# Substitutions in an antibody Fv against a Burkholderiaceae H-NS protein

The target is an H-NS histone family protein from Burkholderiaceae.

Target sequence: MATYRQLSAQLERLQQKIDKEREKAIADAIAEIRAKIDEYDITPEELGFRPAGSGAAAAATKPKRTLPPKYLNPKTGETWSGRGRAPAWLGKNRGRFLIKD

Starting Fv, numbered sequentially along each chain: VH: EVQLQESGPSLVKPSQTLSLTCSVTGDSVGEGWFSWIRKFPGNKLEYMGYIDFEGETLYHPSLKSRISITRDTSKNQYYLQLNSVTTEDTATYYCASIQSMVWGAGTTVTVSS VL: DIVLTQSPATLSVTPGDSVSLSCRASQSISNKLHWYQQKSHESPRLLIKYATYRASGIPSRFSGSGSGTDFTLSINSVETEDFGMYFCQQINNPLQTFGGGTKLEIK

Modelled complex:
């Protein structure tokens, strides 16, 4: 009877440790994944999520997993890949800044 | 496809004005960014300047007192004027599209008496 | 002004050789460098844009590498149509500049 209670308490403590270690492992994995996404500029589409506007789909198979710049401002030399928030210098008519190759 | 073609005189006398035309097909001069570039004897390239879709220009500082880049969007052409030329302006002159990175074949201009 | 220094000035090679051409910038230009080929009496032809991206229609034997200040154009197994001049161009600021060129010639 005391042995049963002792084993039950040990199991509960071990389960709690397992849960904590699992949470930590998941958090560490997420942090590593985010770091690699930032390092290599990986798109959601390359990870298998539904694309919102990939641009150069054929270019997405390149070893770097980066896209060439899509827009250029010749007055500043600034470029934009087409991903994320659009820069203010694009205005309404983006075609005037499009890289055409 | 974008194509650019330079035209103008092949010989200009010192102190005269060099005037060149770039004719553009496959793109609109009024909607993009277009430049002039020259190649000197000895293969040195110099970026002379550009004209943008608003008609605004940027010029190489060493040329700013002598250069003018203009356009005629109805003819789909843009132009180079270089005043008070010397023999040091002898070069092959290219027009180019900044957005497509396409150049014309170039026109050789000799400045000589 | 951003100075681009190309080396060597001349490369003499036999078709089938592999070569590397250097372009070095006087300050960082990130990836804002283009490579062009120019054959006698022709317009310059874009080979590589933004340091590493082959332009449309360019054979896979051409590749670009580098960023910042040190850039390389590589030609794997040179073909007879590859002989000519090669220029780098920086587009990091509005006043663009060019390298002095490398002449690729038959040995």
């Amino acid at each position: 009877m005391a042995t049963y209670r002792q084993l039950s308490a040990q199991l509960e403590r071990l389960q709690q440790k397992i849960d904590k270690e699992r949470e930590k492992a998941i958090a560490d994995a997420i942090a590593e994944i985010r770091a690699k996404i930032d390092e290599y500029d990986i798109t959601p589409e390359e990870l298998g999520f539904r694309p919102a506007g990939s641009g150069a789909a054929a270019a997405a198979t390149k070893p770097k997993r980066t896209l060439p710049p899509k827009y250029l401002n010749p007055k500043t030399g600034e470029t934009w890949s087409g991903r994320g928030r659009a820069p203010a210098w694009l205005g309404k008519n983006r075609g005037r800044f499009l890289i055409k190759d | 496809e974008v194509q650019l073609q330079e035209s103008g005189p092949s010989l200009v006398k010192p102190s005269q004005t060099l005037s060149l035309t770039c004719s553009v097909t496959g793109d609109s001069v009024g909607e993009g960014w277009f430049s002039w570039i020259r190649k000197f004897p000895g293969n040195k390239l110099e970026y002379m300047g550009y004209i943008d879709f608003e008609g605004e220009t940027l010029y190489h500082p060493s040329l700013k007192s002598r250069i003018s880049i203009t356009r005629d969007t109805s003819k789909n052409q843009y132009y180079l004027q270089l005043n008070s030329v010397t023999t040091e302006d002898t070069a092959t002159y290219y027009c180019a599209s900044i957005q497509s990175m396409v150049w014309g074949a170039g026109t050789t201009v000799t400045v000589s008496s | 002004d951003i100075v681009l220094t190309q080396s060597p000035a001349t490369l003499s090679v036999t078709p089938g050789d592999s070569v590397s051409l250097s372009c070095r910038a006087s300050q960082s230009i990130s990836n804002k460098l283009h490579w062009y080929q120019q054959k006698s009496h022709e317009s310059p032809r874009l080979l590589i844009k933004y340091a590493t991206y082959r332009a449309s229609g360019i054979p896979s034997r051409f590749s670009g590498s580098g960023s910042g200040t040190d850039f390389t154009l590589s030609i794997n197994s040179v073909e007879t149509e590859d002989f000519g001049m090669y220029f780098c161009q920086q587009i990091n600021n509005p006043l663009q500049t060019f390298g002095g060129g490398t002449k690729l010639e038959i040995k």

Nothing here was tested at the bench; all structures and changes in binding are predictions.

## Step 1: VL Pro94→Gly

Replacing Pro94 in CDR-L3 with glycine gives higher predicted affinity than the starting design. The proline rests against target Lys75, whereas the glycine forms a backbone-to-backbone hydrogen bond with it. Glycine has the amide hydrogen that proline lacks and allows more backbone conformations, either of which could help the loops pair. The gain comes even though VH Asp52 and Glu54 lose their salt bridges to Lys75. Gly94 is carried forward.

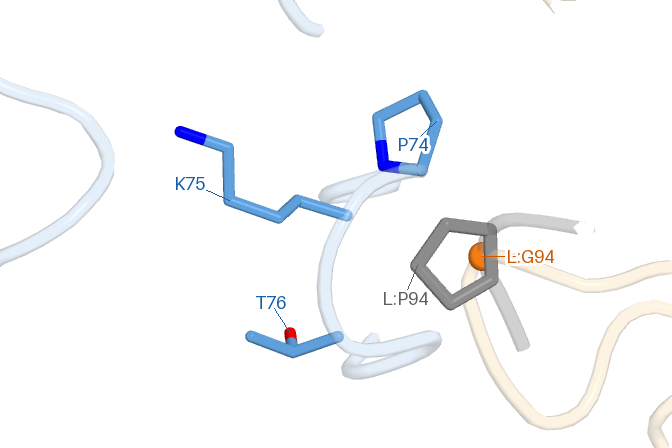
VL Pro94→Gly beside target Pro74, Lys75 and Thr76, with the old side chain gray, the new one orange and target residues blue. Dashes in these pictures mark polar contacts in a single prediction; the text counts only contacts that most of the models share.

## Step 2: VH Trp33→Phe + VL Ser30→Lys + VL Asn92→Phe

Predicted affinity is far lower, and the variant cannot be placed reliably on the target. VH Trp33, in CDR-H1, had been lying against target Pro74, Lys75 and Phe97 and hydrogen bonding to the Arg96 backbone. VL Ser30 had no consistent contact, and VL Asn92 only grazed target Thr76 and Gly77. The tryptophan is the natural suspect, but this step cannot separate the substitutions. None is kept.

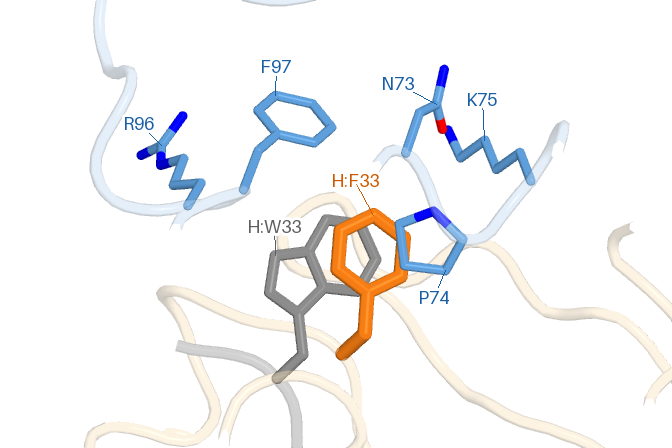
VH Trp33→Phe with target Asn73, Pro74, Lys75, Arg96 and Phe97.

## Step 3: VH Trp33→Gly + VH Ser100→Trp + VL Lys49→His

This combination also has much lower predicted affinity and no dependable binding arrangement. Glycine removes the whole Trp33 side chain. VH Ser100, in CDR-H3, lightly touched target Lys100 and Asp101, and tryptophan may be too bulky there. Framework residue VL Lys49 formed a salt bridge with Asp101 that a mostly neutral histidine is unlikely to maintain. Any of these could contribute, and all are dropped.

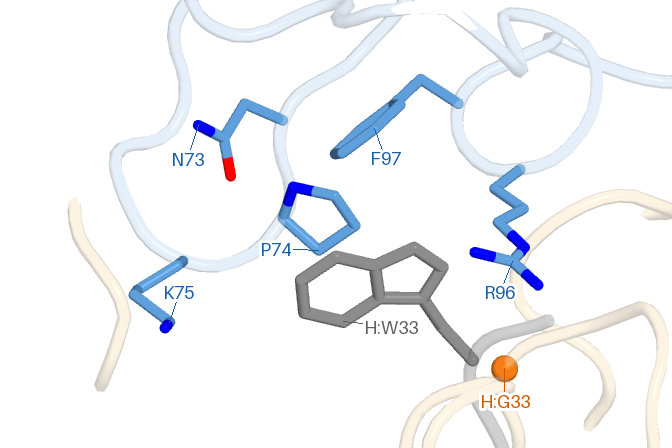
VH Trp33→Gly, laid onto the earlier design's pose, with target Asn73, Pro74, Lys75, Arg96 and Phe97.

## Step 4: VH Phe34→Trp + VH Met101→Ile + VL Asn92→Phe

Against the best design so far, predicted affinity is far lower, although the contacts change little. VH position 34, in CDR-H1, makes no lasting target contact with either side chain. VH position 101, in CDR-H3, loses a faint contact with target Ile99 and Asp101. VL Phe92 skims target Thr76 and Gly77 as asparagine did, and VL Lys32 gains packing against target Thr79. These differences do not explain so large a loss; disturbed packing within the Fv is one possibility. The variant is set aside.

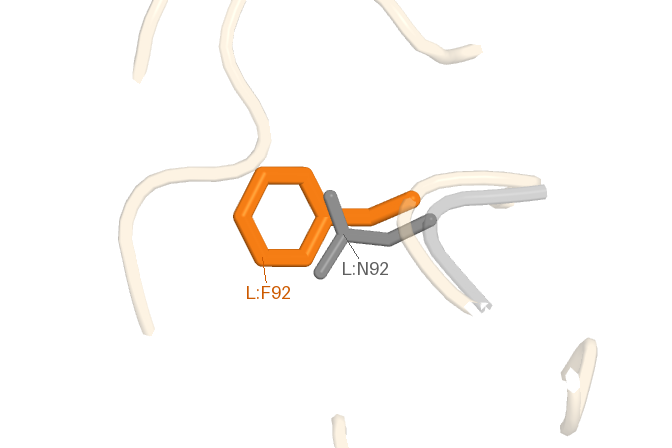
VL Asn92→Phe, with no target residue close enough to be drawn.

## Step 5: VL Ser56→Thr

Threonine at this CDR-L2 position leaves predicted affinity about the same. Both residues only brush target Asp101, so the added methyl group seems to find little to do. Ser56 stays.

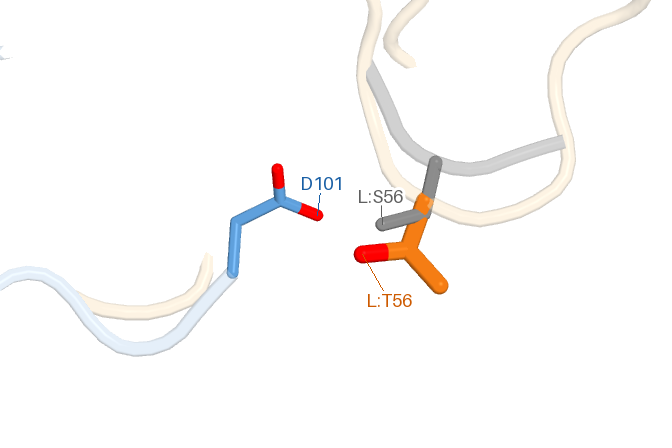
VL Ser56→Thr near target Asp101.

## Step 6: VH Glu31→Tyr

With tyrosine here in CDR-H1, predicted affinity is lower. Glu31 forms a salt bridge with target Arg96, while tyrosine simply lies against the arginine. VH Gly30 gains a backbone hydrogen bond to Arg96, and VH Asp52 recovers its salt bridge with target Lys75, but these do not compensate. Arg96 appears better served by an opposite charge than by an aromatic ring, and Glu31 is retained.

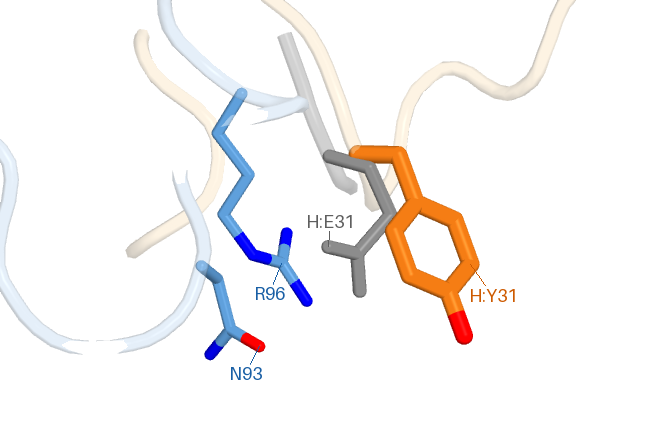
VH Glu31→Tyr with target Asn93 and Arg96.

## Step 7: VL Ala55→Ser

Predicted affinity is essentially unchanged. Ala55, in CDR-L2, scarcely reaches target Asp101, and serine adds a hydrogen bond to it. Such a bond can be worth little when both partners must give up bonds to water to form it. The substitution is not adopted at this step.

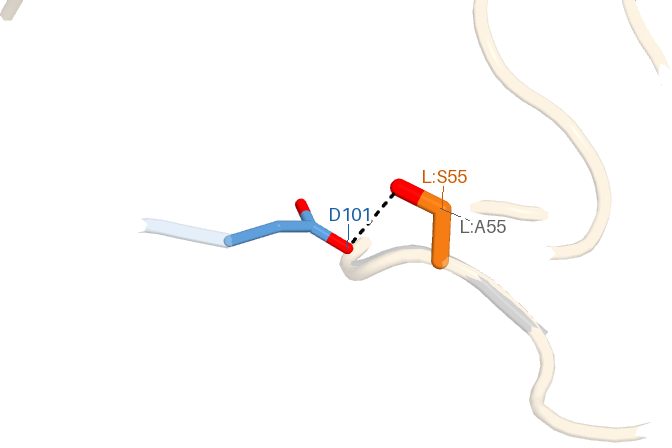
VL Ala55→Ser near target Asp101, with the old binder laid onto the new pose.

## Step 8: VL Lys49→Tyr + VL Tyr53→Ile + VL Ala55→Ser

Together these substitutions yield higher predicted affinity. Tyr49 keeps the lysine's packing against target Asp101 but exchanges the salt bridge for a hydrogen bond, and Ser55 bonds to the same aspartate. In CDR-L2, Tyr53 had contacted target Leu67 and Pro68 and hydrogen bonded to the Thr66 backbone; the smaller isoleucine retains only the nonpolar contact with Pro68.

Since Ser55 alone made no clear difference, the gain probably needs at least one of the other substitutions, though neither is isolated. All three join the best design so far.

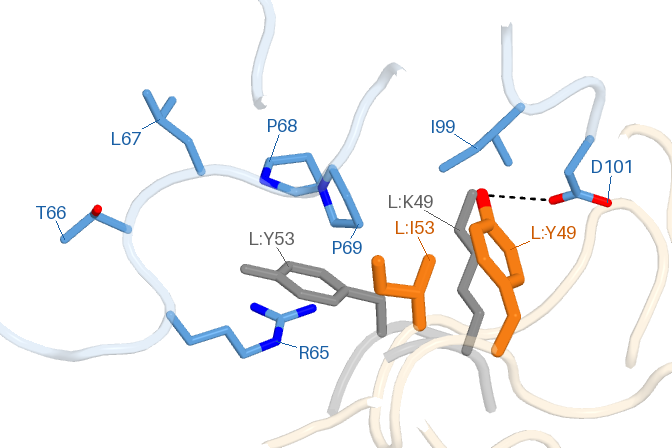
VL Tyr53→Ile and VL Lys49→Tyr with target Arg65, Thr66, Leu67, Pro68, Pro69, Ile99 and Asp101.

## Step 9: VL Ile91→Val

Shortening this CDR-L3 side chain by one carbon results in higher predicted affinity. Isoleucine and valine both make only marginal contact with target Gly77, so the contacts offer no explanation. The smaller residue may let the neighboring loops settle more comfortably. Val91 is carried forward.

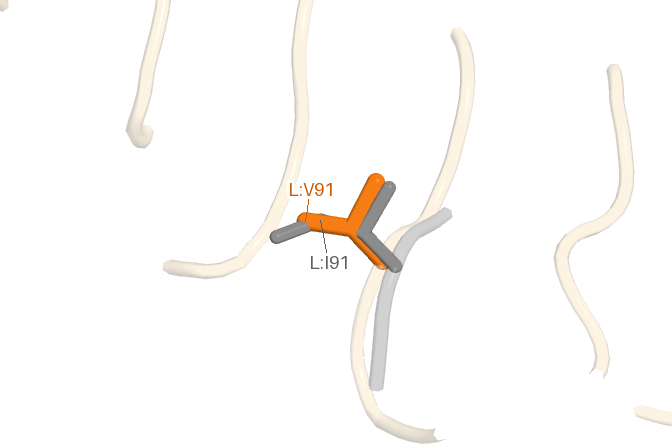
VL Ile91→Val, with no target residue near enough to be shown.

## Step 10: VL Tyr50→Lys

Lysine at this CDR-L2 position brings much lower predicted affinity, and no trustworthy complex emerges. Tyr50 sits against target Pro69, Thr79 and Ile99, a largely nonpolar patch. A flexible, charged side chain is probably a poor replacement for a broad ring on such a surface. Tyr50 is kept.

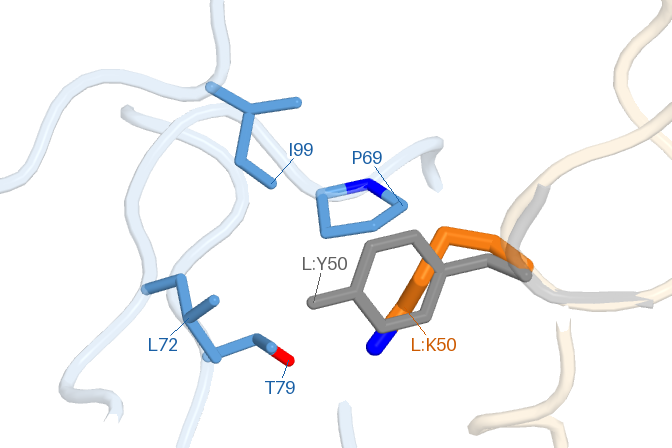
VL Tyr50→Lys, laid onto the earlier design's pose, with target Pro69, Leu72, Thr79 and Ile99.

## Step 11: VL Tyr50→His

Predicted affinity is far lower with histidine as well. Its smaller, more polar ring still meets target Pro69 but loses Thr79 and Ile99. VL Ile53 picks up a contact with Pro69 without making good the loss. Aromatic character alone seems insufficient, and the tyrosine remains.

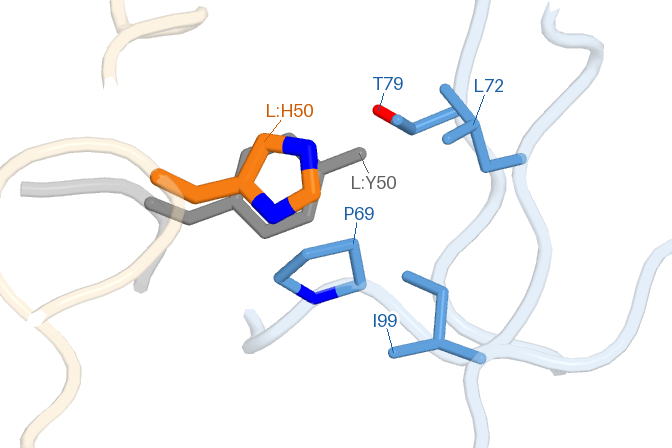
VL Tyr50→His with target Pro69, Leu72, Thr79 and Ile99.

## Step 12: VH Trp33→Phe

Made on its own, this substitution leaves predicted affinity far lower than in the best design so far. Phenylalanine keeps the packing against target Pro74 and Phe97, but loses Lys75 and the hydrogen bond to the Arg96 backbone. Tryptophan's larger ring and its NH donor probably both matter. Losing them may also account for the results of steps 2 and 3, without clearing the other substitutions made there. Trp33 stays.

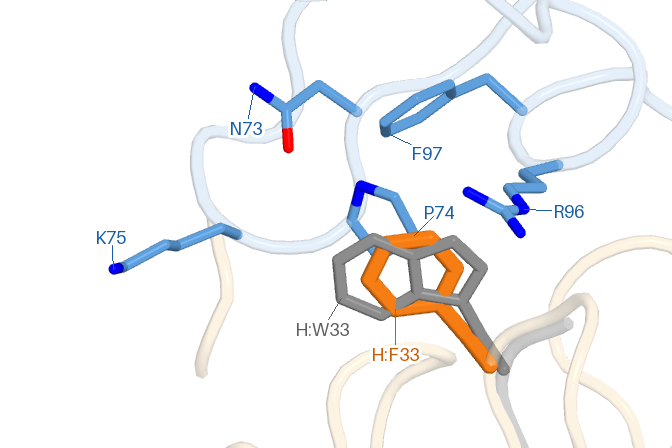
VH Trp33→Phe alone, with target Asn73, Pro74, Lys75, Arg96 and Phe97.

## Step 13: VH Ile98→Leu

Exchanging isoleucine for its isomer in CDR-H3 gives lower predicted affinity. Both contact target Pro74. With leucine, however, VL Gly94 loses its backbone hydrogen bond to target Lys75, while VH Asp52 regains its salt bridge to that lysine. This partly reverses the trade seen in step 1, suggesting that isoleucine's shape helps hold the target loop against CDR-L3. Ile98 is retained.

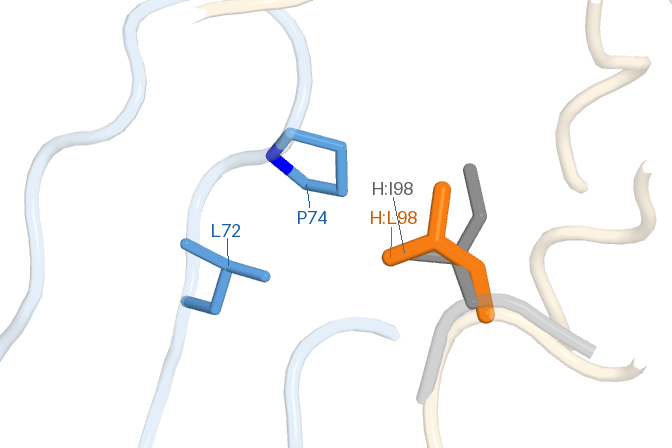
VH Ile98→Leu with target Leu72 and Pro74.

## Step 14: VL Lys32→Met

The methionine variant has much lower predicted affinity. Lys32, in CDR-L1, lies against target Gly77 and hydrogen bonds to its backbone. Methionine contacts Gly77 and also target Thr79, but has neither a side-chain donor nor a positive charge. The extra packing apparently cannot replace the polar interaction, so Lys32 is kept.

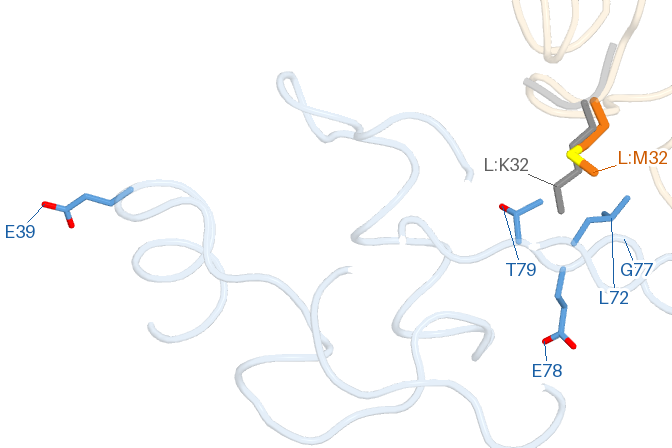
VL Lys32→Met with target Glu39, Leu72, Gly77, Glu78 and Thr79.

## Step 15: VL Tyr50→Pro

Predicted affinity is again far lower. Like histidine, proline touches target Pro69 but misses Thr79 and Ile99. The surroundings rearrange: VL Tyr49 trades packing against target Asp101 for Pro69, VL Lys32 moves its hydrogen bond from the backbone of target Gly77 to that of Thr76, and VH Met101 meets target Ile99. The short ring probably cannot span the patch and may also distort CDR-L2. Tyr50 remains.

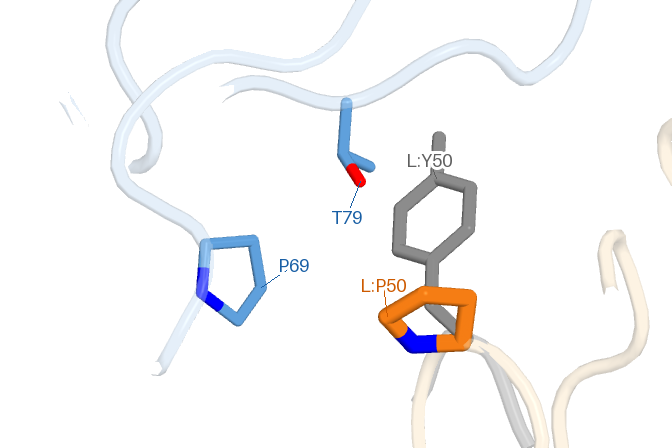
VL Tyr50→Pro with target Pro69 and Thr79, the old binder laid onto the new pose.

## The resulting design and what the target favors

The best design overall is that of step 9, carrying VL Lys49→Tyr + Tyr53→Ile + Ala55→Ser + Ile91→Val + Pro94→Gly, with VH unchanged. Its predicted affinity is far higher than that of the starting Fv, although confidence in the modelled interface is only moderate.

Final sequence: VH: EVQLQESGPSLVKPSQTLSLTCSVTGDSVGEGWFSWIRKFPGNKLEYMGYIDFEGETLYHPSLKSRISITRDTSKNQYYLQLNSVTTEDTATYYCASIQSMVWGAGTTVTVSS VL: DIVLTQSPATLSVTPGDSVSLSCRASQSISNKLHWYQQKSHESPRLLIYYATIRSSGIPSRFSGSGSGTDFTLSINSVETEDFGMYFCQQVNNGLQTFGGGTKLEIK

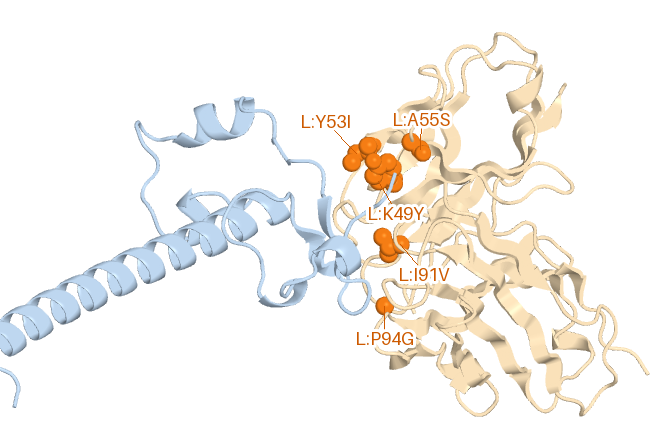
The final complex, with the target pale blue, the binder pale orange and side chains that differ from the start as orange spheres.

The predictions favor large aromatic side chains at two sites. VH Trp33 covers target Pro74, Lys75 and Phe97 while bonding to the Arg96 backbone, and VL Tyr50 spans target Pro69, Thr79 and Ile99. They also favor lysine at VL 32 for the backbone of target Gly77, an acidic residue at VH 31 for target Arg96, and isoleucine at VH 98 against target Pro74.

In CDR-L3, the preference is for valine at VL 91 and for glycine at VL 94, which pairs with the backbone of target Pro74 and Lys75. VL Tyr49 and Ser55, offering hydroxyls to target Asp101, are favored as a set with Ile53 against target Pro68. VH Asp27, Phe53 and Gln99 also contribute contacts, the glutamine bonding along the backbone of target Gly95, Arg96, Leu98 and Lys100, but none of them was varied.

The predictions argue against shrinking either aromatic anchor, removing the charge at VL 32 or VH 31, or accepting a salt bridge to target Lys75 at the cost of the backbone pairing with it.